The target is the bacterial 50S ribosomal protein L17.

Target sequence: MRHQRRKRVNLNRGRRIGVFTSLLKGLVDNGRVVASEARIRQVQRTAEKLITLAKAKDLAGQRRIISVLKDQELTRKLVNEIAPRYAERPGGYTRLLKLPPREGDGCPLALLVFLP

Starting minibinder sequence: MTPLEAVEKDIKAGDPKALRRSFRNLAAYLKANGESSEVYAQIIARLPIESEELLEIAVQVSKEAYQ

Every structure and every effect on binding described here is a computed prediction rather than a measurement.

## Candidate 1: Ser37Pro

Problem. Ser37, in the binder's third helix, hydrogen-bonds to target Glu103 through backbone and side chain. Explain whether Ser37Pro gains or loses predicted affinity.

Solution. It loses predicted affinity, so the starting sequence remains the working design. Proline touches Glu103 without either hydrogen bond, and binder Glu38 loses its salt bridge to target Arg102. The rigid ring may disturb the local fit.

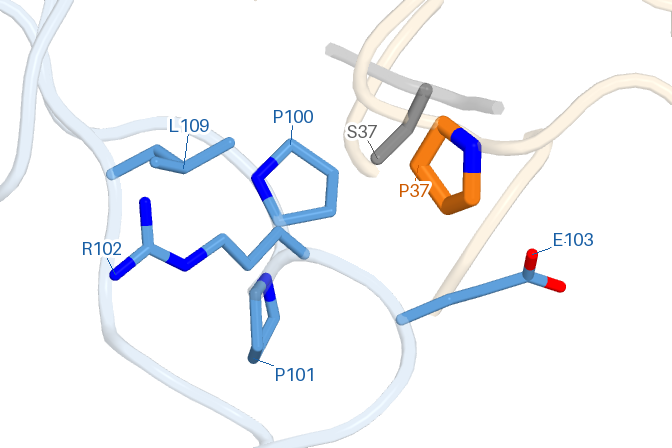
Ser37Pro near target Arg102 and Glu103, with the old side chain gray, the new one orange and target residues blue. Each close-up shows one of several predicted models, with close polar atoms joined by dashes; only those that persist from model to model count as bonds in the text.

## Candidate 2: Leu55Val

Problem. Leu55, in the binder's fourth helix, rests against target Arg32, Leu97 and Val113. Is binding predicted to improve with Leu55Val?

Solution. Yes, and the mutation is kept. Valine only grazes those residues and target Leu111, while binder Glu52 gains a salt bridge to target Arg95. A smaller hydrophobic group may let the helix settle more comfortably.

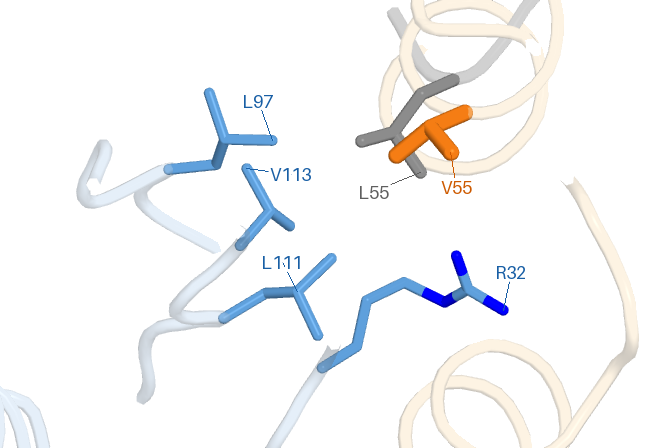
Leu55Val with target Arg32, Leu97, Leu111 and Val113.

## Candidate 3: Ala45Val

Problem. Binder Ala45, in the third helix, touches target Arg32 and forms a backbone hydrogen bond with it. True or false: Ala45Val is predicted to outperform the working design.

Solution. True, and it is carried forward. Valine keeps the bond and reaches target Asn30, Val33 and Val34 as well, probably filling space that alanine leaves empty.

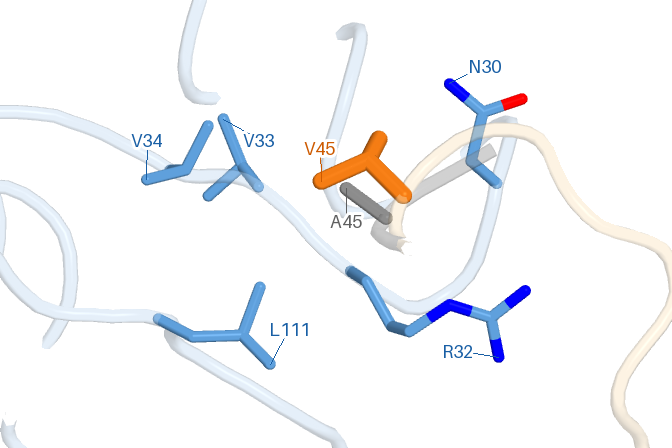
Ala45Val with target Asn30, Arg32, Val33 and Val34.

## Candidate 4: Ser62Met

Problem. Binder Ser62, in the fourth helix, contacts target Pro100. Might Ser62Met weaken predicted binding?

Solution. Predicted binding is stronger, in fact, and Met62 joins the working design. It covers target Leu99 as well as Pro100, suggesting that a long nonpolar side chain suits this hydrophobic stretch of loop.

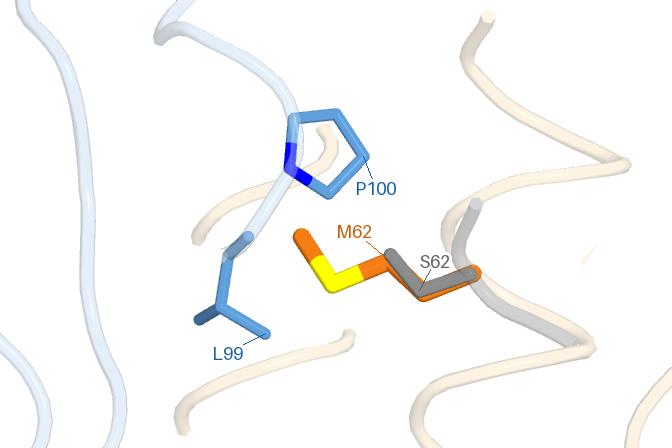
Ser62Met beside target Leu99 and Pro100.

## Candidate 5: Gln42His

Problem. Binder Gln42, in the third helix, just brushes target Val34. Explain whether Gln42His gains or loses predicted affinity.

Solution. Neither; predicted affinity is conserved, and Gln42 stays. Histidine sits more fully against Val34, but the added contact apparently contributes little.

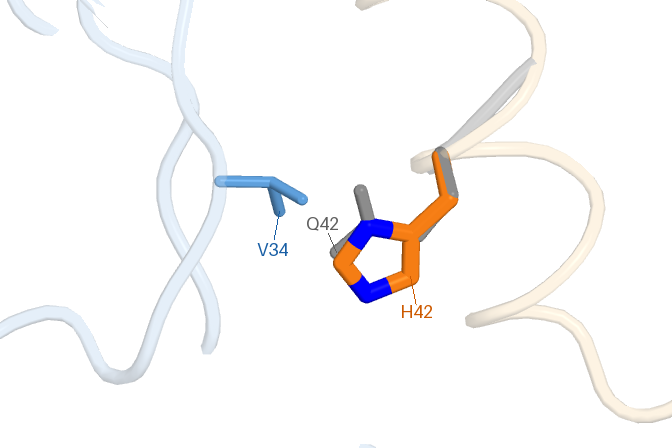
Gln42His beside target Val34.

## Candidate 6: Ile44Tyr

Problem. The backbone of binder Ile44, in the third helix, hydrogen-bonds to target Arg32. Does Ile44Tyr improve modelled binding?

Solution. No, modelled binding is far worse. Tyrosine leans on target Arg32 and Leu111, but the backbone bond disappears and binder Val45 loses target Asn30. The bulky ring may displace this end of the helix.

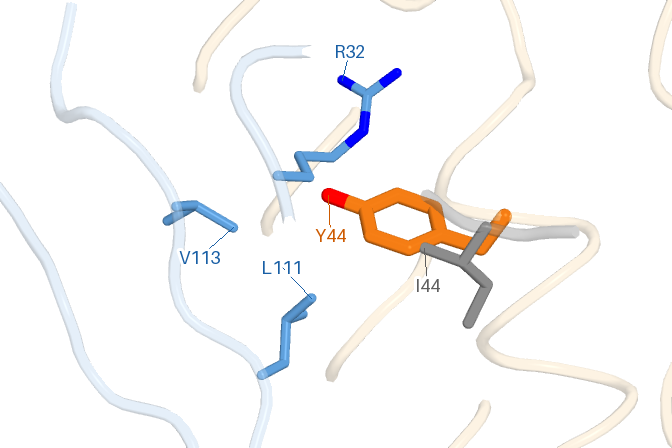
Ile44Tyr with target Arg32, Leu111 and Val113.

## Candidate 7: Leu47Phe

Problem. Binder Leu47, in the loop between the third and fourth helices, makes a backbone hydrogen bond to target Arg32. True or false: Leu47Phe is expected to beat the working design.

Solution. False, the two roughly tie, and Leu47 stays. Phenylalanine retains the bond, although binder Val45 loses its own to Arg32. Position 47 seems to act through its backbone.

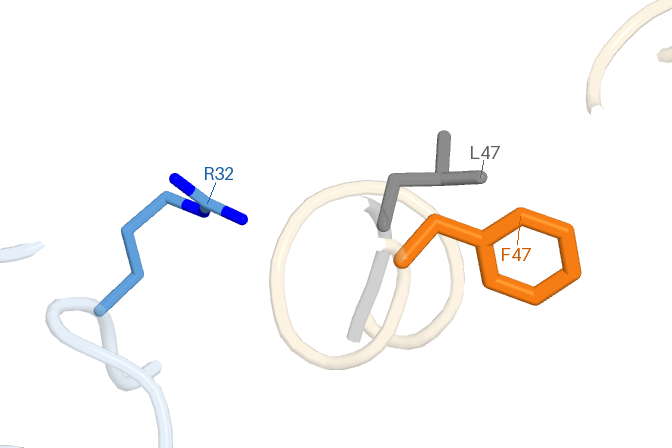
Leu47Phe near target Arg32.

## Candidate 8: Met62Gln

Problem. Binder Met62 lies against target Leu99 and Pro100. Would Met62Gln make this a weaker binder in the prediction?

Solution. Yes, it is predicted to be weaker. Glutamine keeps Pro100 but loses Leu99. Since it is about as long as methionine, nonpolar character probably matters beyond reach alone.

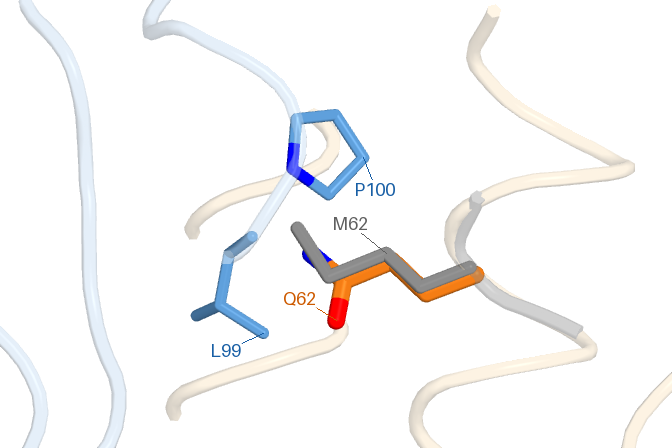
Met62Gln beside target Leu99 and Pro100.

## Candidate 9: Ala41Tyr + Val45Gln

Problem. In the binder's third helix, Ala41 touches target Val34, while Val45 contacts target Asn30 and Arg32 through Val34. Explain whether Ala41Tyr + Val45Gln gains or loses predicted affinity.

Solution. It loses a great deal of predicted affinity, and the binder cannot be placed reliably. Tyrosine may crowd a tight spot, or glutamine may bury a polar group, but neither mutation can be blamed individually.

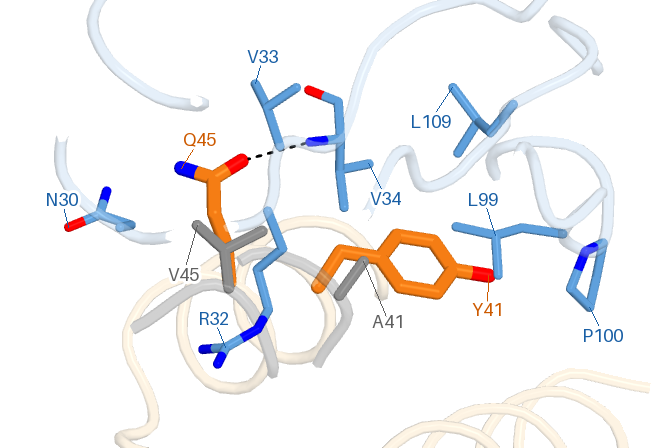
Ala41Tyr + Val45Gln with target residues including Asn30, Arg32, Val34 and Leu109.

## Candidate 10: Ser37Gly

Problem. Binder Ser37 hydrogen-bonds to target Glu103 in the working design. Is computed binding better with Ser37Gly?

Solution. No, it is about the same, and serine stays. Glycine makes no stable target contact, so serine's bonds look dispensable. This suggests that proline's penalty comes from its shape or rigidity.

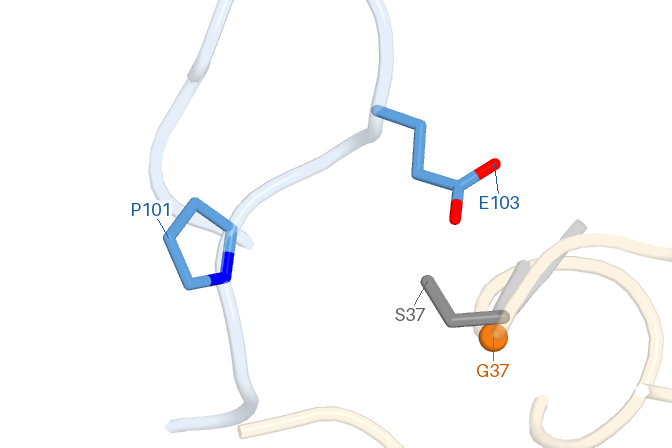
Ser37Gly near target Pro101 and Glu103.

## Candidate 11: Glu38Arg

Problem. Binder Glu38, in the third helix, forms a salt bridge with target Arg102. True or false: Glu38Arg would outperform the working design in predicted binding.

Solution. False, it is predicted to underperform. The mutation puts a positive charge next to Arg102, presumably trading attraction for repulsion.

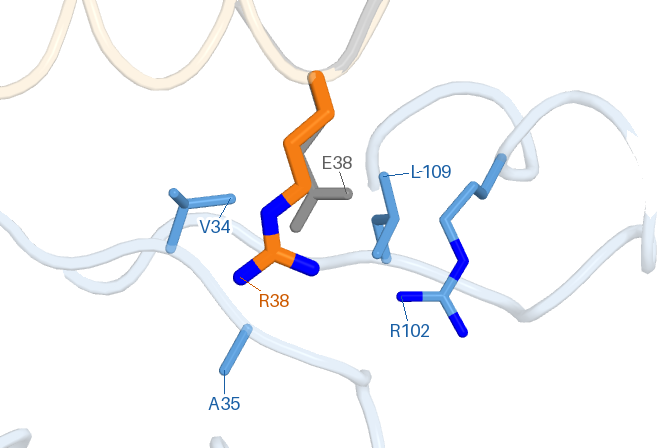
Glu38Arg with target Val34, Arg102 and Leu109.

## Candidate 12: Glu52Tyr + Val59Lys

Problem. In the binder's fourth helix, Glu52 pairs with target Arg95 and touches Pro116, while Val59 meets target Leu99. Might Glu52Tyr + Val59Lys weaken modelled binding?

Solution. Yes, modelled binding is much weaker, with no trustworthy arrangement of the complex. Removing a salt bridge and putting a charge against a hydrophobic surface are both plausible causes, which this pair cannot separate.

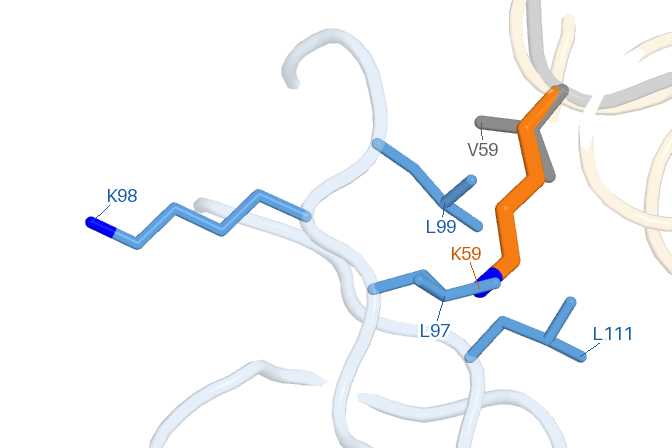
Val59Lys, with the variant overlaid on the earlier design's pose, near target Leu97, Lys98, Leu99 and Leu111.

## Candidate 13: Gln42Met

Problem. Binder Gln42 makes only glancing contact with target Val34. Explain whether Gln42Met raises or lowers expected affinity.

Solution. Neither; expected affinity holds, and glutamine stays. Like histidine, methionine makes fuller contact with Val34 to no evident benefit.

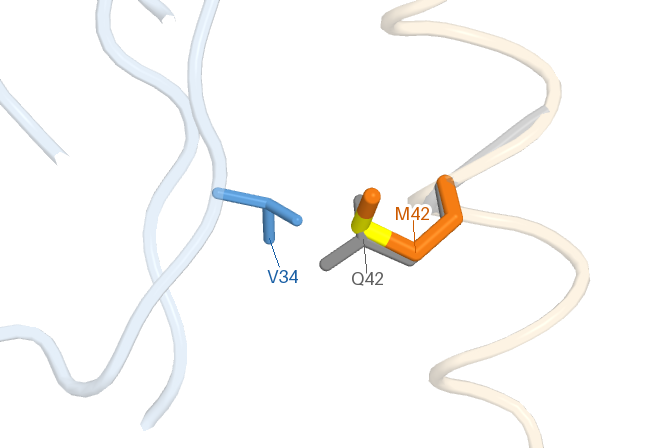
Gln42Met beside target Val34.

## Candidate 14: Ile44Glu

Problem. Binder Ile44 holds target Arg32 through a backbone hydrogen bond. Is the design predicted to bind better with Ile44Glu?

Solution. No, the prediction is far worse. Glutamate keeps the bond and adds packing and a salt bridge with Arg32, so its own contacts do not explain the result. As with tyrosine, binder Val45 loses target Asn30, hinting that isoleucine helps seat the helix.

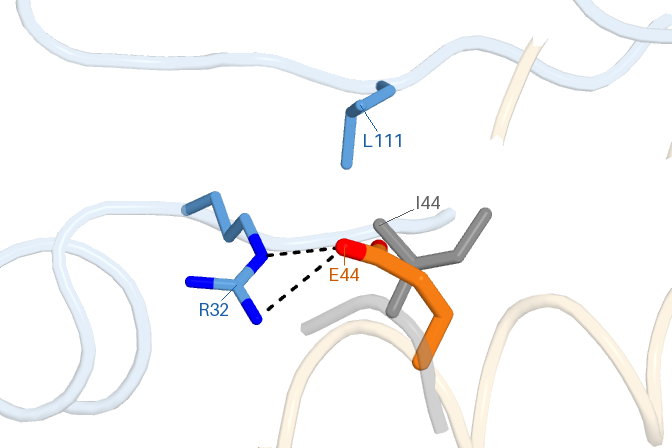
Ile44Glu with target Arg32 and Leu111.

## Candidate 15: Ser37Asp

Problem. Binder Ser37 is hydrogen-bonded to target Glu103. True or false: Ser37Asp is computed to outperform the working design.

Solution. False, they are about level, and serine remains. Aspartate touches target Arg102 and Glu103 and bonds to the latter's backbone, but its negative charge near Glu103 may cancel any gain.

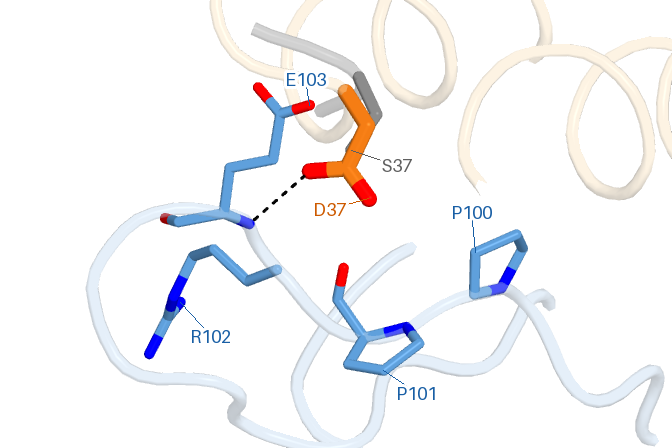
Ser37Asp beside target Pro100 through Glu103.

## Candidate 16: Tyr66Leu

Problem. Binder Tyr66, late in the fourth helix, rests on target Pro100. Could Tyr66Leu weaken predicted binding?

Solution. Yes, predicted binding is far weaker. Leucine holds no lasting contact with the target. The aromatic ring probably offers Pro100 a reach and a flat face that leucine lacks.

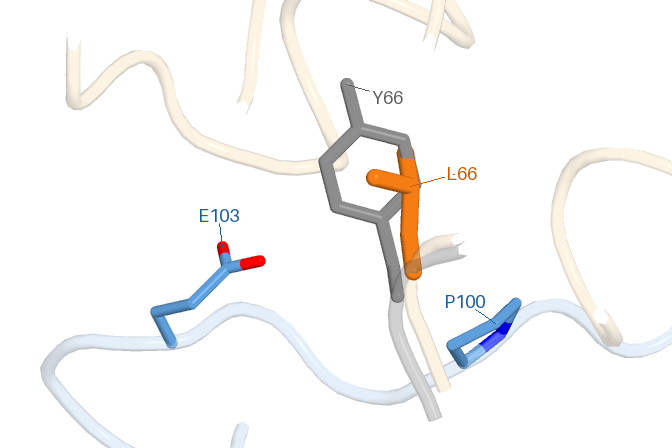
Tyr66Leu near target Pro100 and Glu103.

## Candidate 17: Ser37Asn + Glu56Asp

Problem. Binder Ser37 bonds to target Glu103, and binder Glu56, in the fourth helix, forms a salt bridge with target Arg95. Explain whether Ser37Asn + Glu56Asp gains or loses predicted affinity.

Solution. It gains predicted affinity, and both mutations are kept. Asn37 hydrogen-bonds to the backbones of target Pro101 and Glu103, while Asp56 preserves the salt bridge. Binder Glu38 adds packing against target Arg102 and Leu109, and binder Tyr66 reaches Glu103. A neutral amide may engage this loop without repulsion, though neither mutation is tested alone.

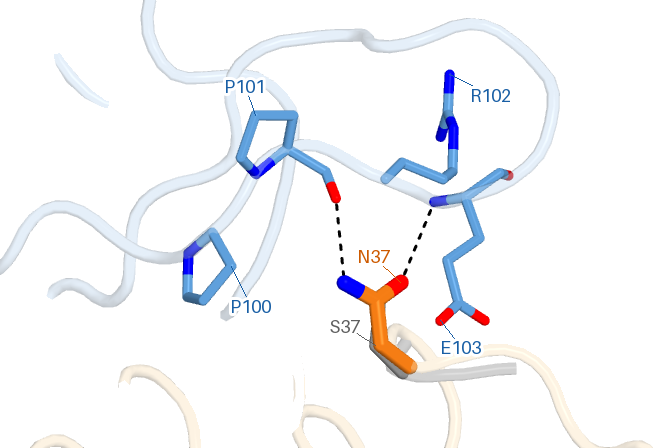
Ser37Asn beside target Pro100 through Glu103.

## Candidate 18: Leu47Ala

Problem. Binder Leu47 bonds to target Arg32 through its backbone. Does Leu47Ala give better modelled binding?

Solution. No, it is about the same, and leucine stays. The bond survives, as it does with phenylalanine, again suggesting that this side chain matters little.

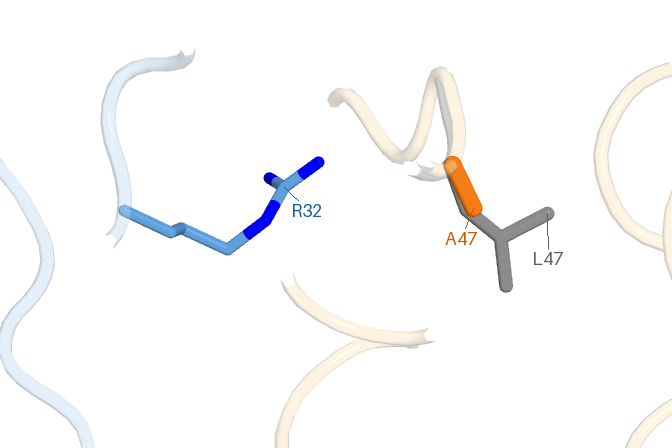
Leu47Ala near target Arg32.

## Candidate 19: Gln42Phe

Problem. Binder Gln42 lightly touches target Val34. True or false: Gln42Phe is predicted to outperform the working design.

Solution. False, it is predicted to fall far behind. Phenylalanine finds no consistent target contact, and binder Val45 loses target Asn30. Since histidine and methionine are tolerated in an earlier working design, the larger ring may shift the helix, though the contacts leave the cause uncertain.

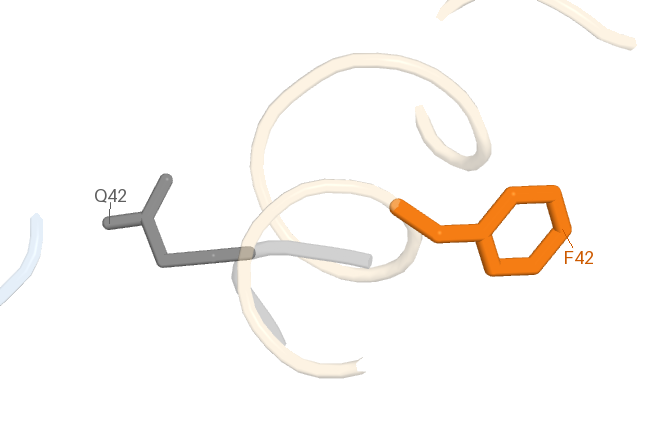
Gln42Phe, with the old binder overlaid on the new pose and no target residue near enough to draw.

## What the predictions favor

The best design is candidate 17, carrying Ser37Asn + Ala45Val + Leu55Val + Glu56Asp + Ser62Met. It is predicted to bind far better than the start, with a confidently modelled interface.

Final sequence: MTPLEAVEKDIKAGDPKALRRSFRNLAAYLKANGESNEVYAQIIVRLPIESEELVDIAVQVMKEAYQ

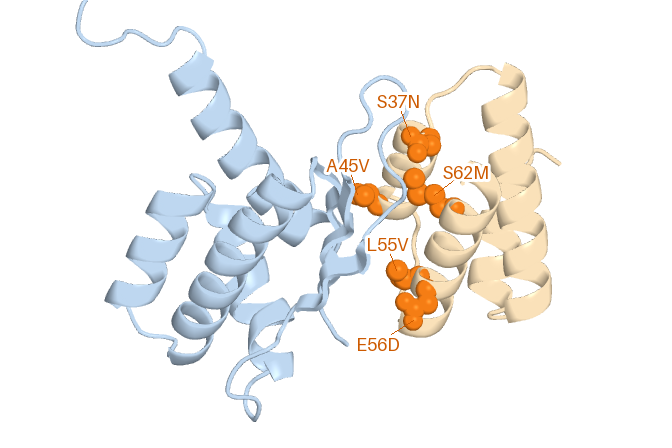
The final complex, with the target pale blue, the binder pale orange and side chains that differ from the start as orange spheres.

The predictions favor nonpolar side chains sized to their sites. Against the target's strands, that means valine at binder positions 45 and 55, with Ala41 and Ile44 retained. Against target Leu99 and Pro100, it means binder Val59, a long hydrophobic Met62 and an aromatic Tyr66.

Around this packing, they favor acidic binder residues at 38, facing target Arg102, and at 52 and 56, facing target Arg95. The binder backbone at 44, 45, 47 and 49 holds target Arg32. Binder position 47 tolerates small or large side chains, and 37 accepts glycine or small polar ones, with asparagine favored in combination with Asp56.

The changes to avoid in the binder are proline at 37, arginine at 38, phenylalanine at 42, tyrosine or glutamate at 44, a polar residue at 62 and leucine at 66, along with the pairs Ala41Tyr + Val45Gln and Glu52Tyr + Val59Lys.